Designing a nanobody against an RNA recognition motif protein

The starting design is a 114-residue nanobody (VHH) that sits against the helix and strand surface of an RNA recognition motif-containing protein from Chitinophaga.

Target sequence: MKIYVGNLHDKASEKELYNLFATFGMVLLIEIFTSGNGKSSGYGYVYMKDSNDGKSAITKLNNLNFMNQFLNIYEIE

Starting nanobody: DVQLQESGGGLVQAGGSLRLSCAASGSILSFYNMGWWRQAPGKEREFVARIHDGEDTDLADSVKGRFTISIDSAENTLALQMNRLKPEDTAVYYCFASLDRTYWGQGTQVTVSS

This is the structural model for those sequences.
Amino acid sequence: MKIYVGNLHDKASEKELYNLFATFGMVLLIEIFTSGNGKSSGYGYVYMKDSNDGKSAITKLNNLNFMNQFLNIYEIE
Amino acid sequence: DVQLQESGGGLVQAGGSLRLSCAASGSILSFYNMGWWRQAPGKEREFVARIHDGEDTDLADSVKGRFTISIDSAENTLALQMNRLKPEDTAVYYCFASLDRTYWGQGTQVTVSS
Repeated sequence: MKIYVGNLHDKASEKELYNLFATFGMVLLIEIFTSGNGKSSGYGYVYMKDSNDGKSAITKLNNLNFMNQFLNIYEIE
Repeated sequence: DVQLQESGGGLVQAGGSLRLSCAASGSILSFYNMGWWRQAPGKEREFVARIHDGEDTDLADSVKGRFTISIDSAENTLALQMNRLKPEDTAVYYCFASLDRTYWGQGTQVTVSS
């Protein structure tokens, strides 16, 4: 299951994002992308093995305050 | 900046074996997550295998029992042993390793002939 994570702080840690999602199930991969100018919100993709675990993670983590920014999280497919 | 380099790809007949290696420019033991994804022409990338904290492995259902992921700390490489290869395994195989971000190799072609 591929999950979009938006409105990431530009200093967000991939490992911290891994730890957030890992409490819901097995995380296969996380990729974080910054804007390149260091001042824009970043985004990323989280790949989870089990679709149900991914859906639970979206429900719980969407709009979570993470580093003073509210996460925008949804399934891509 | 981390650099990853795959090797070991090639042409092999169905039922054969290949061993892919991924060399890292730093200590391979420093990465919290490492593994392999593959991409066949005209398809999306597909998860193959990963190893978390050097111990916790997971493989895609399509390769379980045929592929094995391991770390060779002496050679400072990540390895993918691929046995009983099928034409469906034909793809470019990309190594990844995650630390501050996820780093990717350039890929190595694996072609399995029927």

Residues are numbered sequentially along each chain, not by an antibody scheme. All structures and effects here come from computation, and real binding may differ.

The nanobody's Tyr32 (CDR1) and His52 (CDR2) meet a target helix carrying Glu14, Lys15 and Tyr18. Its framework residues Trp37, Phe47 and Trp104, with Phe96 of CDR3, cover the target's strand residues Leu28 and Leu29. At the margins, binder Arg45 pairs with target Glu31, and binder Asp58 with target Lys49. Each mutant is compared with the incumbent, the best design so far, and is set aside unless it improves on it.

1. With F96N + S98D, predicted affinity falls steeply. In the incumbent, CDR3's Phe96 packs against target Leu29 and Ser98 grazes Glu14 and Leu29; the mutant has no reliable pose. Lost hydrophobic cover or a new negative charge near Glu14 could be responsible.

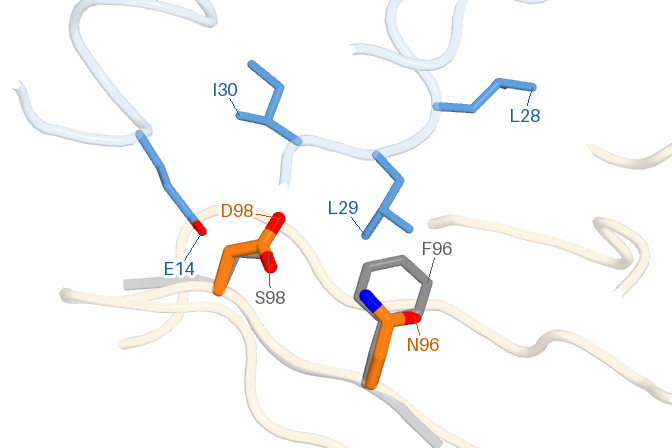
F96N + S98D near target Glu14, Leu28 and Leu29, with old side chains in gray, new ones in orange and target residues in blue. Here and below, any dashes link polar atoms that lie close in one sampled model; some don't hold up in repeat predictions, and the text doesn't count them.

2. N33Y + H52Y is expected to reduce affinity greatly. Asn33 in CDR1 had hydrogen-bonded to the target's Leu28 backbone, and His52 to its Tyr18. The mutant cannot be placed with confidence, perhaps because the tyrosines crowd this part of the interface.

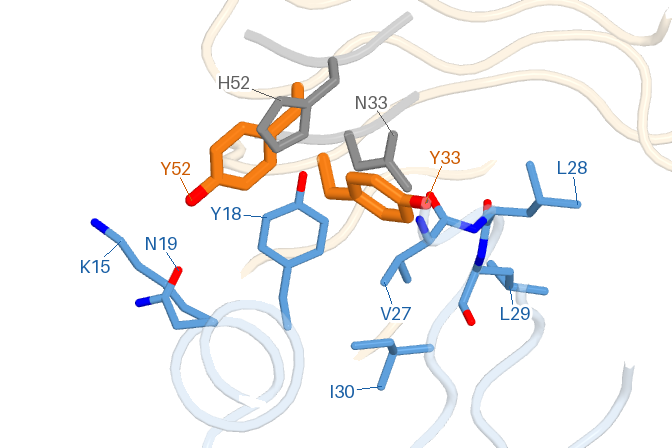
N33Y + H52Y beside target Tyr18, Val27, Leu28 and Leu29.

3. Predicted affinity falls with D58E + T102L. Glu58 preserves the salt bridge to target Lys49. In CDR3, Leu102 keeps a main-chain bond to target Glu14 but lacks the hydroxyl with which threonine engaged Glu14 and the Ile30 backbone, a plausible cause of the decline. Binder Trp104 also loses its bond to Glu31, although Arg50 gains one to the Val27 backbone.

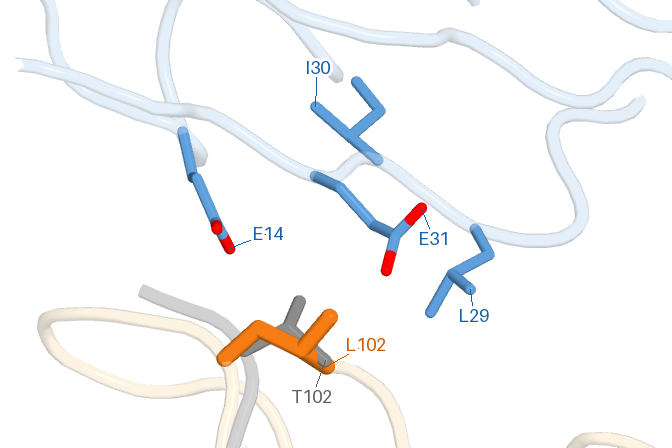
T102L among target Glu14, Leu29, Ile30 and Glu31.

4. F96M + R101K is expected to reduce affinity. Methionine only brushes target Leu29, where the phenylalanine ring rested, while CDR3 position 101 stays marginal to Glu14. Weaker packing is the likelier explanation.

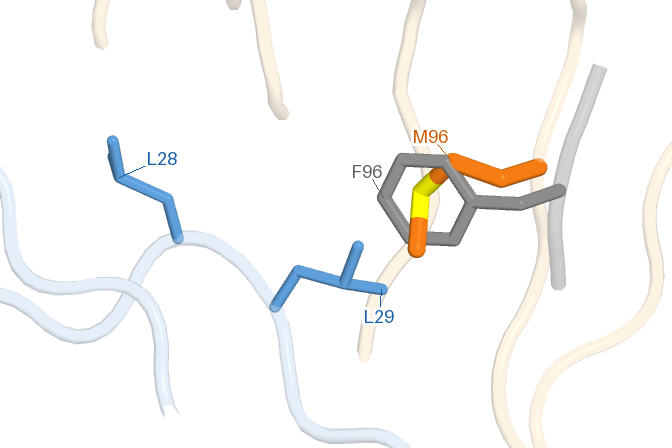
F96M beside target Leu28 and Leu29.

5. For F96I + R101S, predicted affinity falls. Isoleucine makes little contact with target Leu29, and serine, like arginine, merely skims Glu14. Hydrophobic character alone seems insufficient at position 96.

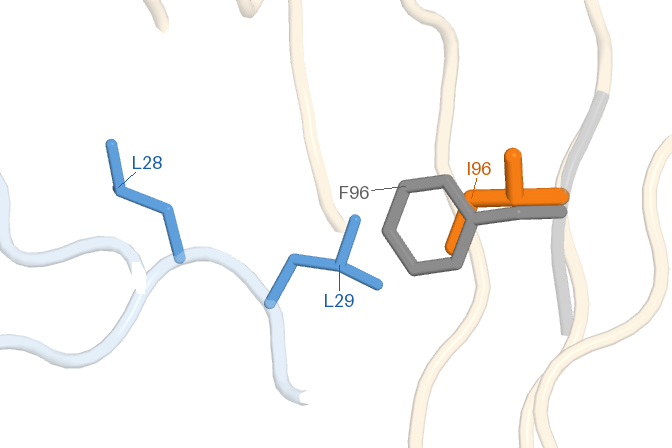
F96I facing target Leu28 and Leu29.

6. R50K + F96M is expected to reduce affinity. In CDR2, Lys50 lies against target Leu28, whereas arginine lay against Met26, and binder Trp37 also reaches Leu28. Met96 does pack against Leu29 here, so the contacts offer no clear explanation.

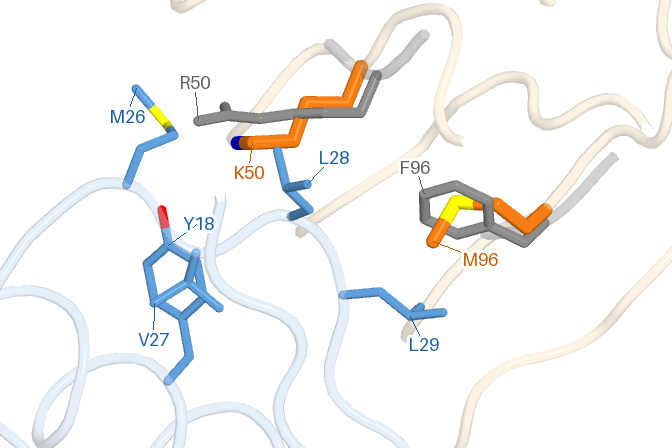
R50K + F96M near target Met26, Leu28 and Leu29.

7. R50N + F96Q leaves predicted affinity about the same. Asn50 gives up target Met26 for a hydrogen bond to the Leu28 backbone, and Gln96 maintains contact with Leu29. Binder His52 switches its bond from Tyr18 to the Val27 backbone. Gains and losses may cancel, so the ring at 96 is not indispensable in every setting. The incumbent stays.

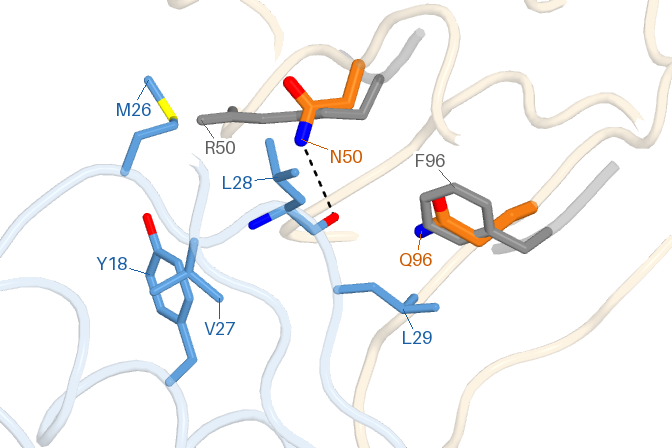
R50N + F96Q with target Tyr18, Met26, Val27, Leu28 and Leu29.

8. Predicted affinity falls sharply with D58E + S98K. No dependable pose emerges. Since Glu58 retained its pairing with target Lys49 in mutant 3, suspicion rests on the long lysine, which may not fit where serine sat near Glu14 and Leu29.

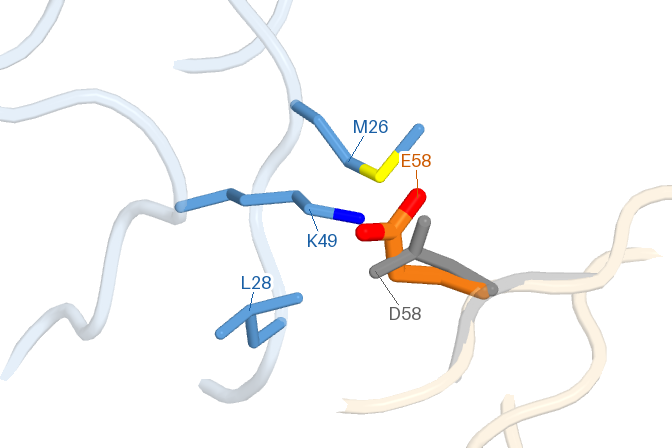
D58E, laid onto the incumbent's pose, near target Met26, Leu28 and Lys49.

9. D58F + S98K is expected to reduce affinity severely. Phenylalanine cannot form aspartate's salt bridge to target Lys49, and the pose is uncertain. Every mutant that replaces Ser98 behaves this way, suggesting that the position tolerates charge or added size poorly, though it is never changed alone.

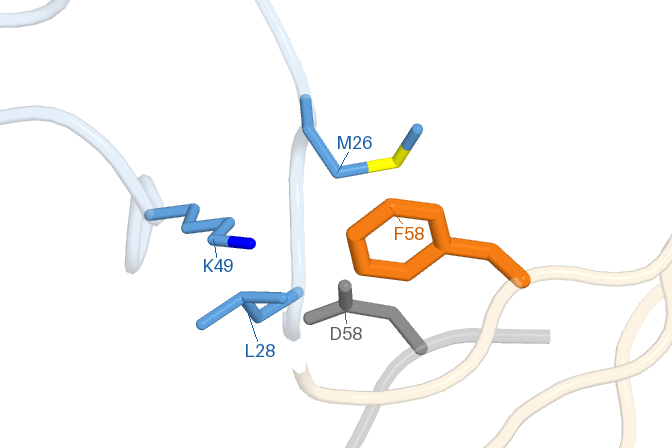
D58F beside target Met26, Leu28 and Lys49.

10. With F96Y + R101N, predicted affinity falls. Tyr96 keeps the packing against target Leu29 and adds a bond to the Leu28 backbone, Asn101 remains peripheral, and binder Tyr32 gains packing against Glu14. These contacts do not explain the decline; an extra hydrogen bond need not be a net gain.

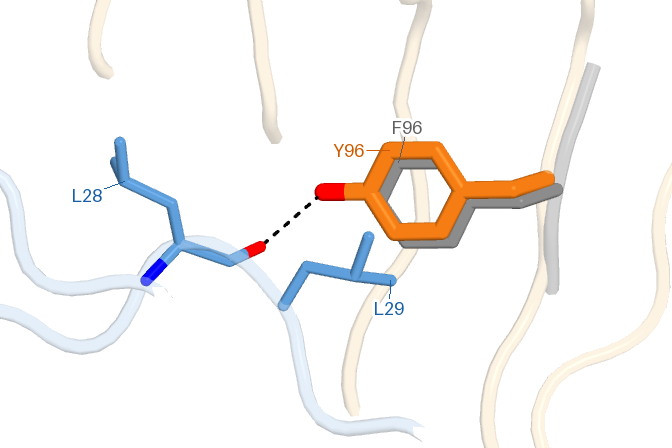
F96Y next to target Leu28 and Leu29.

11. For Y32F + D58L, predicted affinity rises. Phe32 loses the hydroxyl bond to target Glu14 but packs along Glu14, Lys15 and Tyr18. Leu58 surrenders the salt bridge and extends its packing from Met26 and Lys49 to Leu28, while framework Asp61 takes over the pairing with Lys49. Binder Arg50 shifts from Met26 to Leu28 and bonds to the Val27 backbone, and Thr102 leaves Leu29. Better hydrophobic cover with the charge still compensated may explain the gain, although neither substitution is isolated. Both are carried forward in the new incumbent.

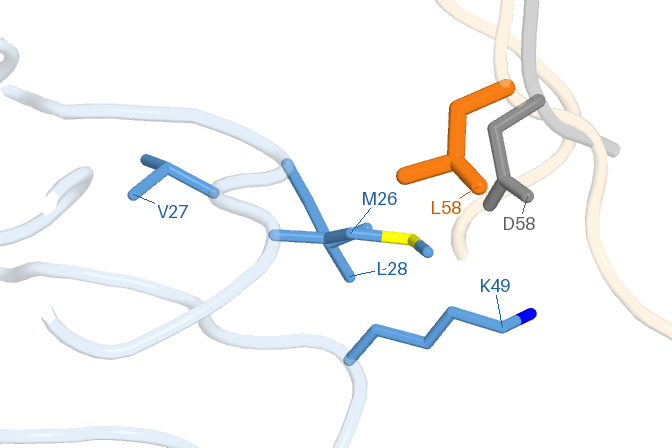
D58L among target Met26, Val27, Leu28 and Lys49.

12. R50F + F96Y is expected to reduce affinity markedly. Phe50 lies against target Met26 and Leu28 but cannot make arginine's hydrogen bonds to Tyr18 and the Val27 backbone. Tyr96 bonds to the Leu28 backbone as binder Asn33 lets go of it. Leu58 loses Leu28, the Asp61 salt bridge breaks, and framework Glu44 approaches the like-charged target Glu77. The added rings seem to unsettle their neighbors.

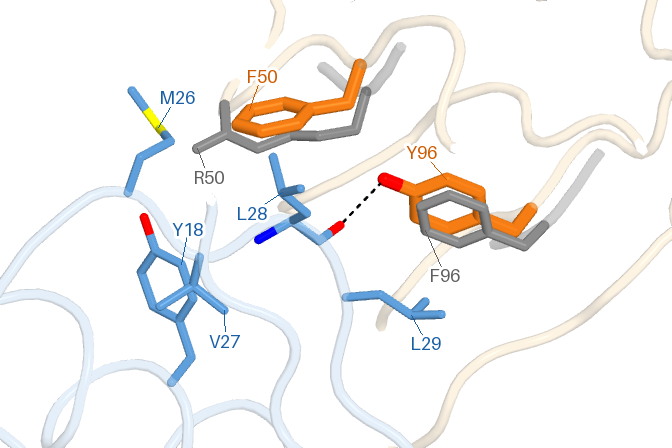
R50F + F96Y near target Tyr18, Met26, Val27, Leu28 and Leu29.

13. F32K + T102H makes predicted affinity fall steeply. The mutant finds no convincing placement. Lysine brings positive charge to where the ring touched target Lys15, and histidine may be too large to reproduce threonine's bonds to Glu14 and the Ile30 backbone.

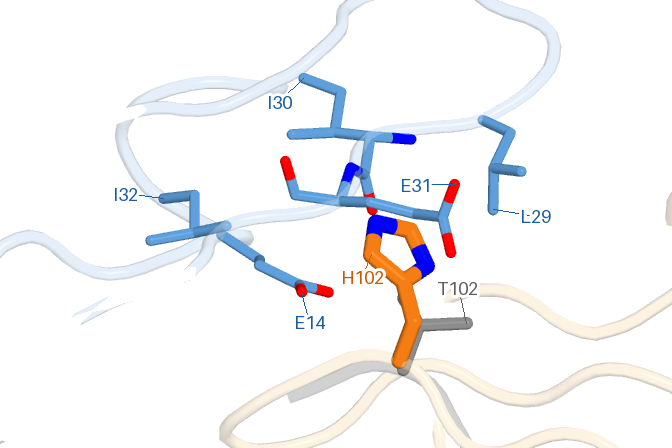
T102H, laid onto the incumbent's pose, near target Glu14, Ile30 and Glu31.

14. With N33K + H52L, predicted affinity falls a long way. Lys33 loses the bond to the target's Leu28 backbone and only grazes its surroundings, while Leu52 touches Tyr18 without a hydrogen bond. Binder Arg50 loses its hold on Tyr18, Val27 and Leu28, and Glu44 nears target Glu77. An unpaired charge beside the target's leucines may be the main cost.

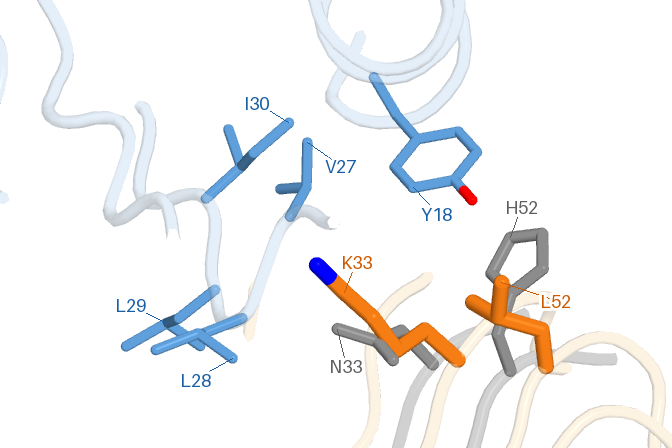
N33K + H52L beside target Tyr18, Val27, Leu28 and Leu29.

15. L58P + T102F is expected to reduce affinity drastically. The model settles on no trustworthy pose. Proline constrains the backbone where leucine covered target Met26 and Leu28, and phenylalanine puts a bulky ring in place of the hydroxyl serving Glu14 and Ile30. Either could be disruptive.

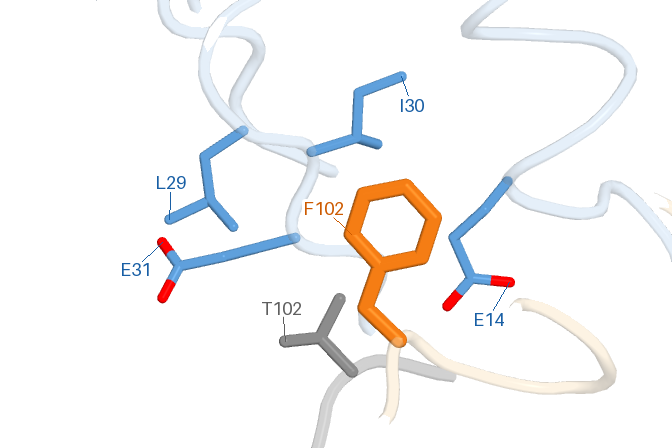
T102F among target Glu14, Leu29, Ile30 and Glu31.

16. N33M + H52T is expected to enhance affinity. Met33 trades the bond to the target's Leu28 backbone for packing against Leu29. The smaller Thr52 hardly reaches Tyr18, and neighboring Asp53 forms a salt bridge with target Lys15. Binder Arg50 releases Tyr18 and Leu28, and Trp104 stops packing against Glu31. Flexible, uncharged methionine plausibly suits this spot better than tyrosine or lysine, and the original hydrogen bonds at 33 and 52 appear dispensable. The pair joins Y32F + D58L in the new incumbent.

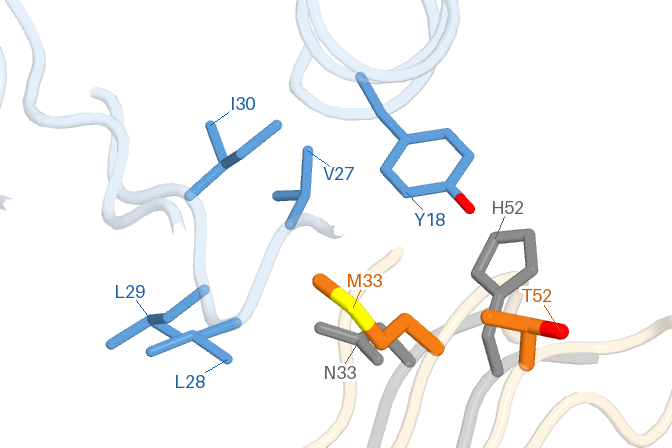
N33M + H52T near target Tyr18, Leu28 and Leu29.

17. Predicted affinity falls with F96V + D100S. Valine still contacts target Leu29, though with a smaller side chain. In CDR3, Ser100 loses the main-chain hydrogen bond that Asp100 made to the Glu14 backbone, perhaps through a shift in the loop. Either change could account for the result.

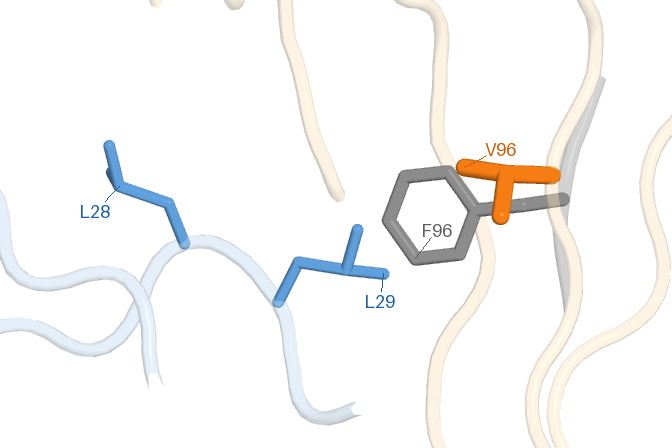
F96V beside target Leu28 and Leu29.

18. D53Q + D100N has little effect on predicted affinity. Gln53 loses the salt bridge to target Lys15 and makes no lasting contact, while Asn100 keeps the backbone bond to Glu14 and adds packing against Ser13. The bridge is either worth little or offset by the change at 100. The incumbent is retained.

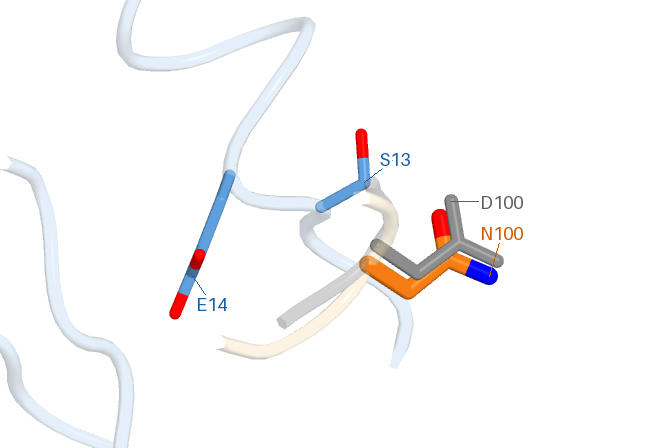
D100N next to target Ser13 and Glu14.

19. L58I + T102E is expected to reduce affinity substantially. The mutant's position on the target is unresolved. Isoleucine is a conservative replacement beside target Met26 and Leu28, whereas glutamate exchanges threonine's hydroxyl for a negative charge near target Glu14 and Glu31. Repulsion is the more probable cause.

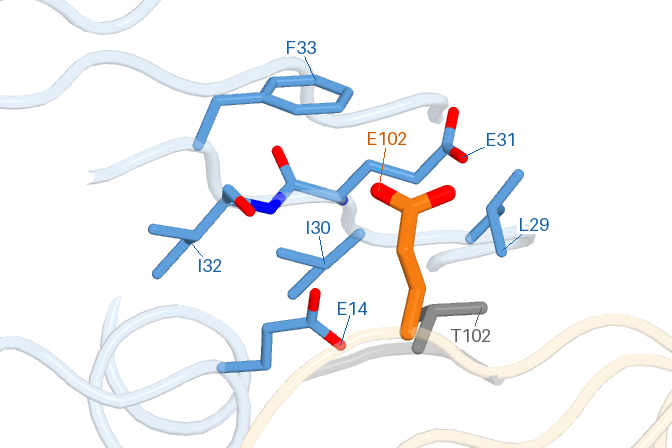
T102E, laid onto the incumbent's pose, near target Glu14, Ile30 and Glu31.

The best design overall is mutant 16, carrying Y32F + N33M + H52T + D58L. Its predicted affinity is far higher than that of the starting design, and its interface is modelled with confidence.

Final nanobody: DVQLQESGGGLVQAGGSLRLSCAASGSILSFFMMGWWRQAPGKEREFVARITDGEDTLLADSVKGRFTISIDSAENTLALQMNRLKPEDTAVYYCFASLDRTYWGQGTQVTVSS

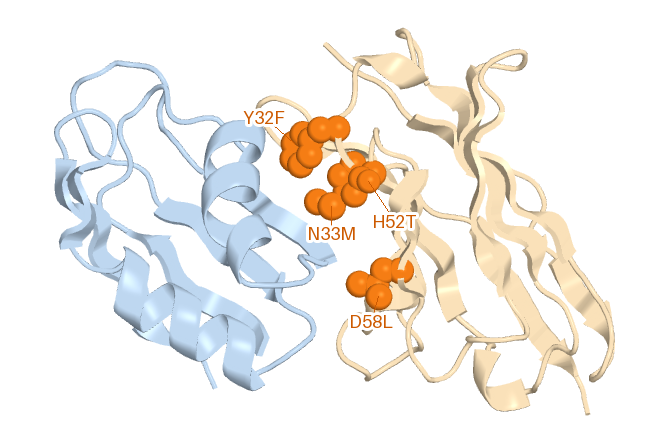
The final complex, with the target in pale blue, the binder in pale orange and side chains that differ from the start as orange spheres.

The predictions favor a binder that covers the target's Met26, Leu28 and Leu29 with hydrophobic side chains: Leu58 and Phe47 on the Leu28 side, and Met33, Trp37, Phe96 and Trp104 around Leu29. No mutant replacing Phe96 improves on its incumbent. Against the target helix they favor a nonpolar ring at binder position 32, with a small residue at 52 accompanying Met33.

Polar groups border this core. Binder Thr102 supplies a compact hydrogen-bonding side chain for Glu14 and the Ile30 backbone, position 100 meets the Glu14 backbone, and Arg50 meets that of Val27. Binder Arg45 and Asp61 complement target Glu31 and Lys49, while the pairing of Asp53 with Lys15 appears negotiable.

Because substitutions come in pairs, individual assignments remain inferences. With that caution, the predictions argue against charged replacements for Ser98, bulky or acidic replacements for Thr102, lysine at 32 or 33, phenylalanine at 50, and tyrosines at 33 and 52 together.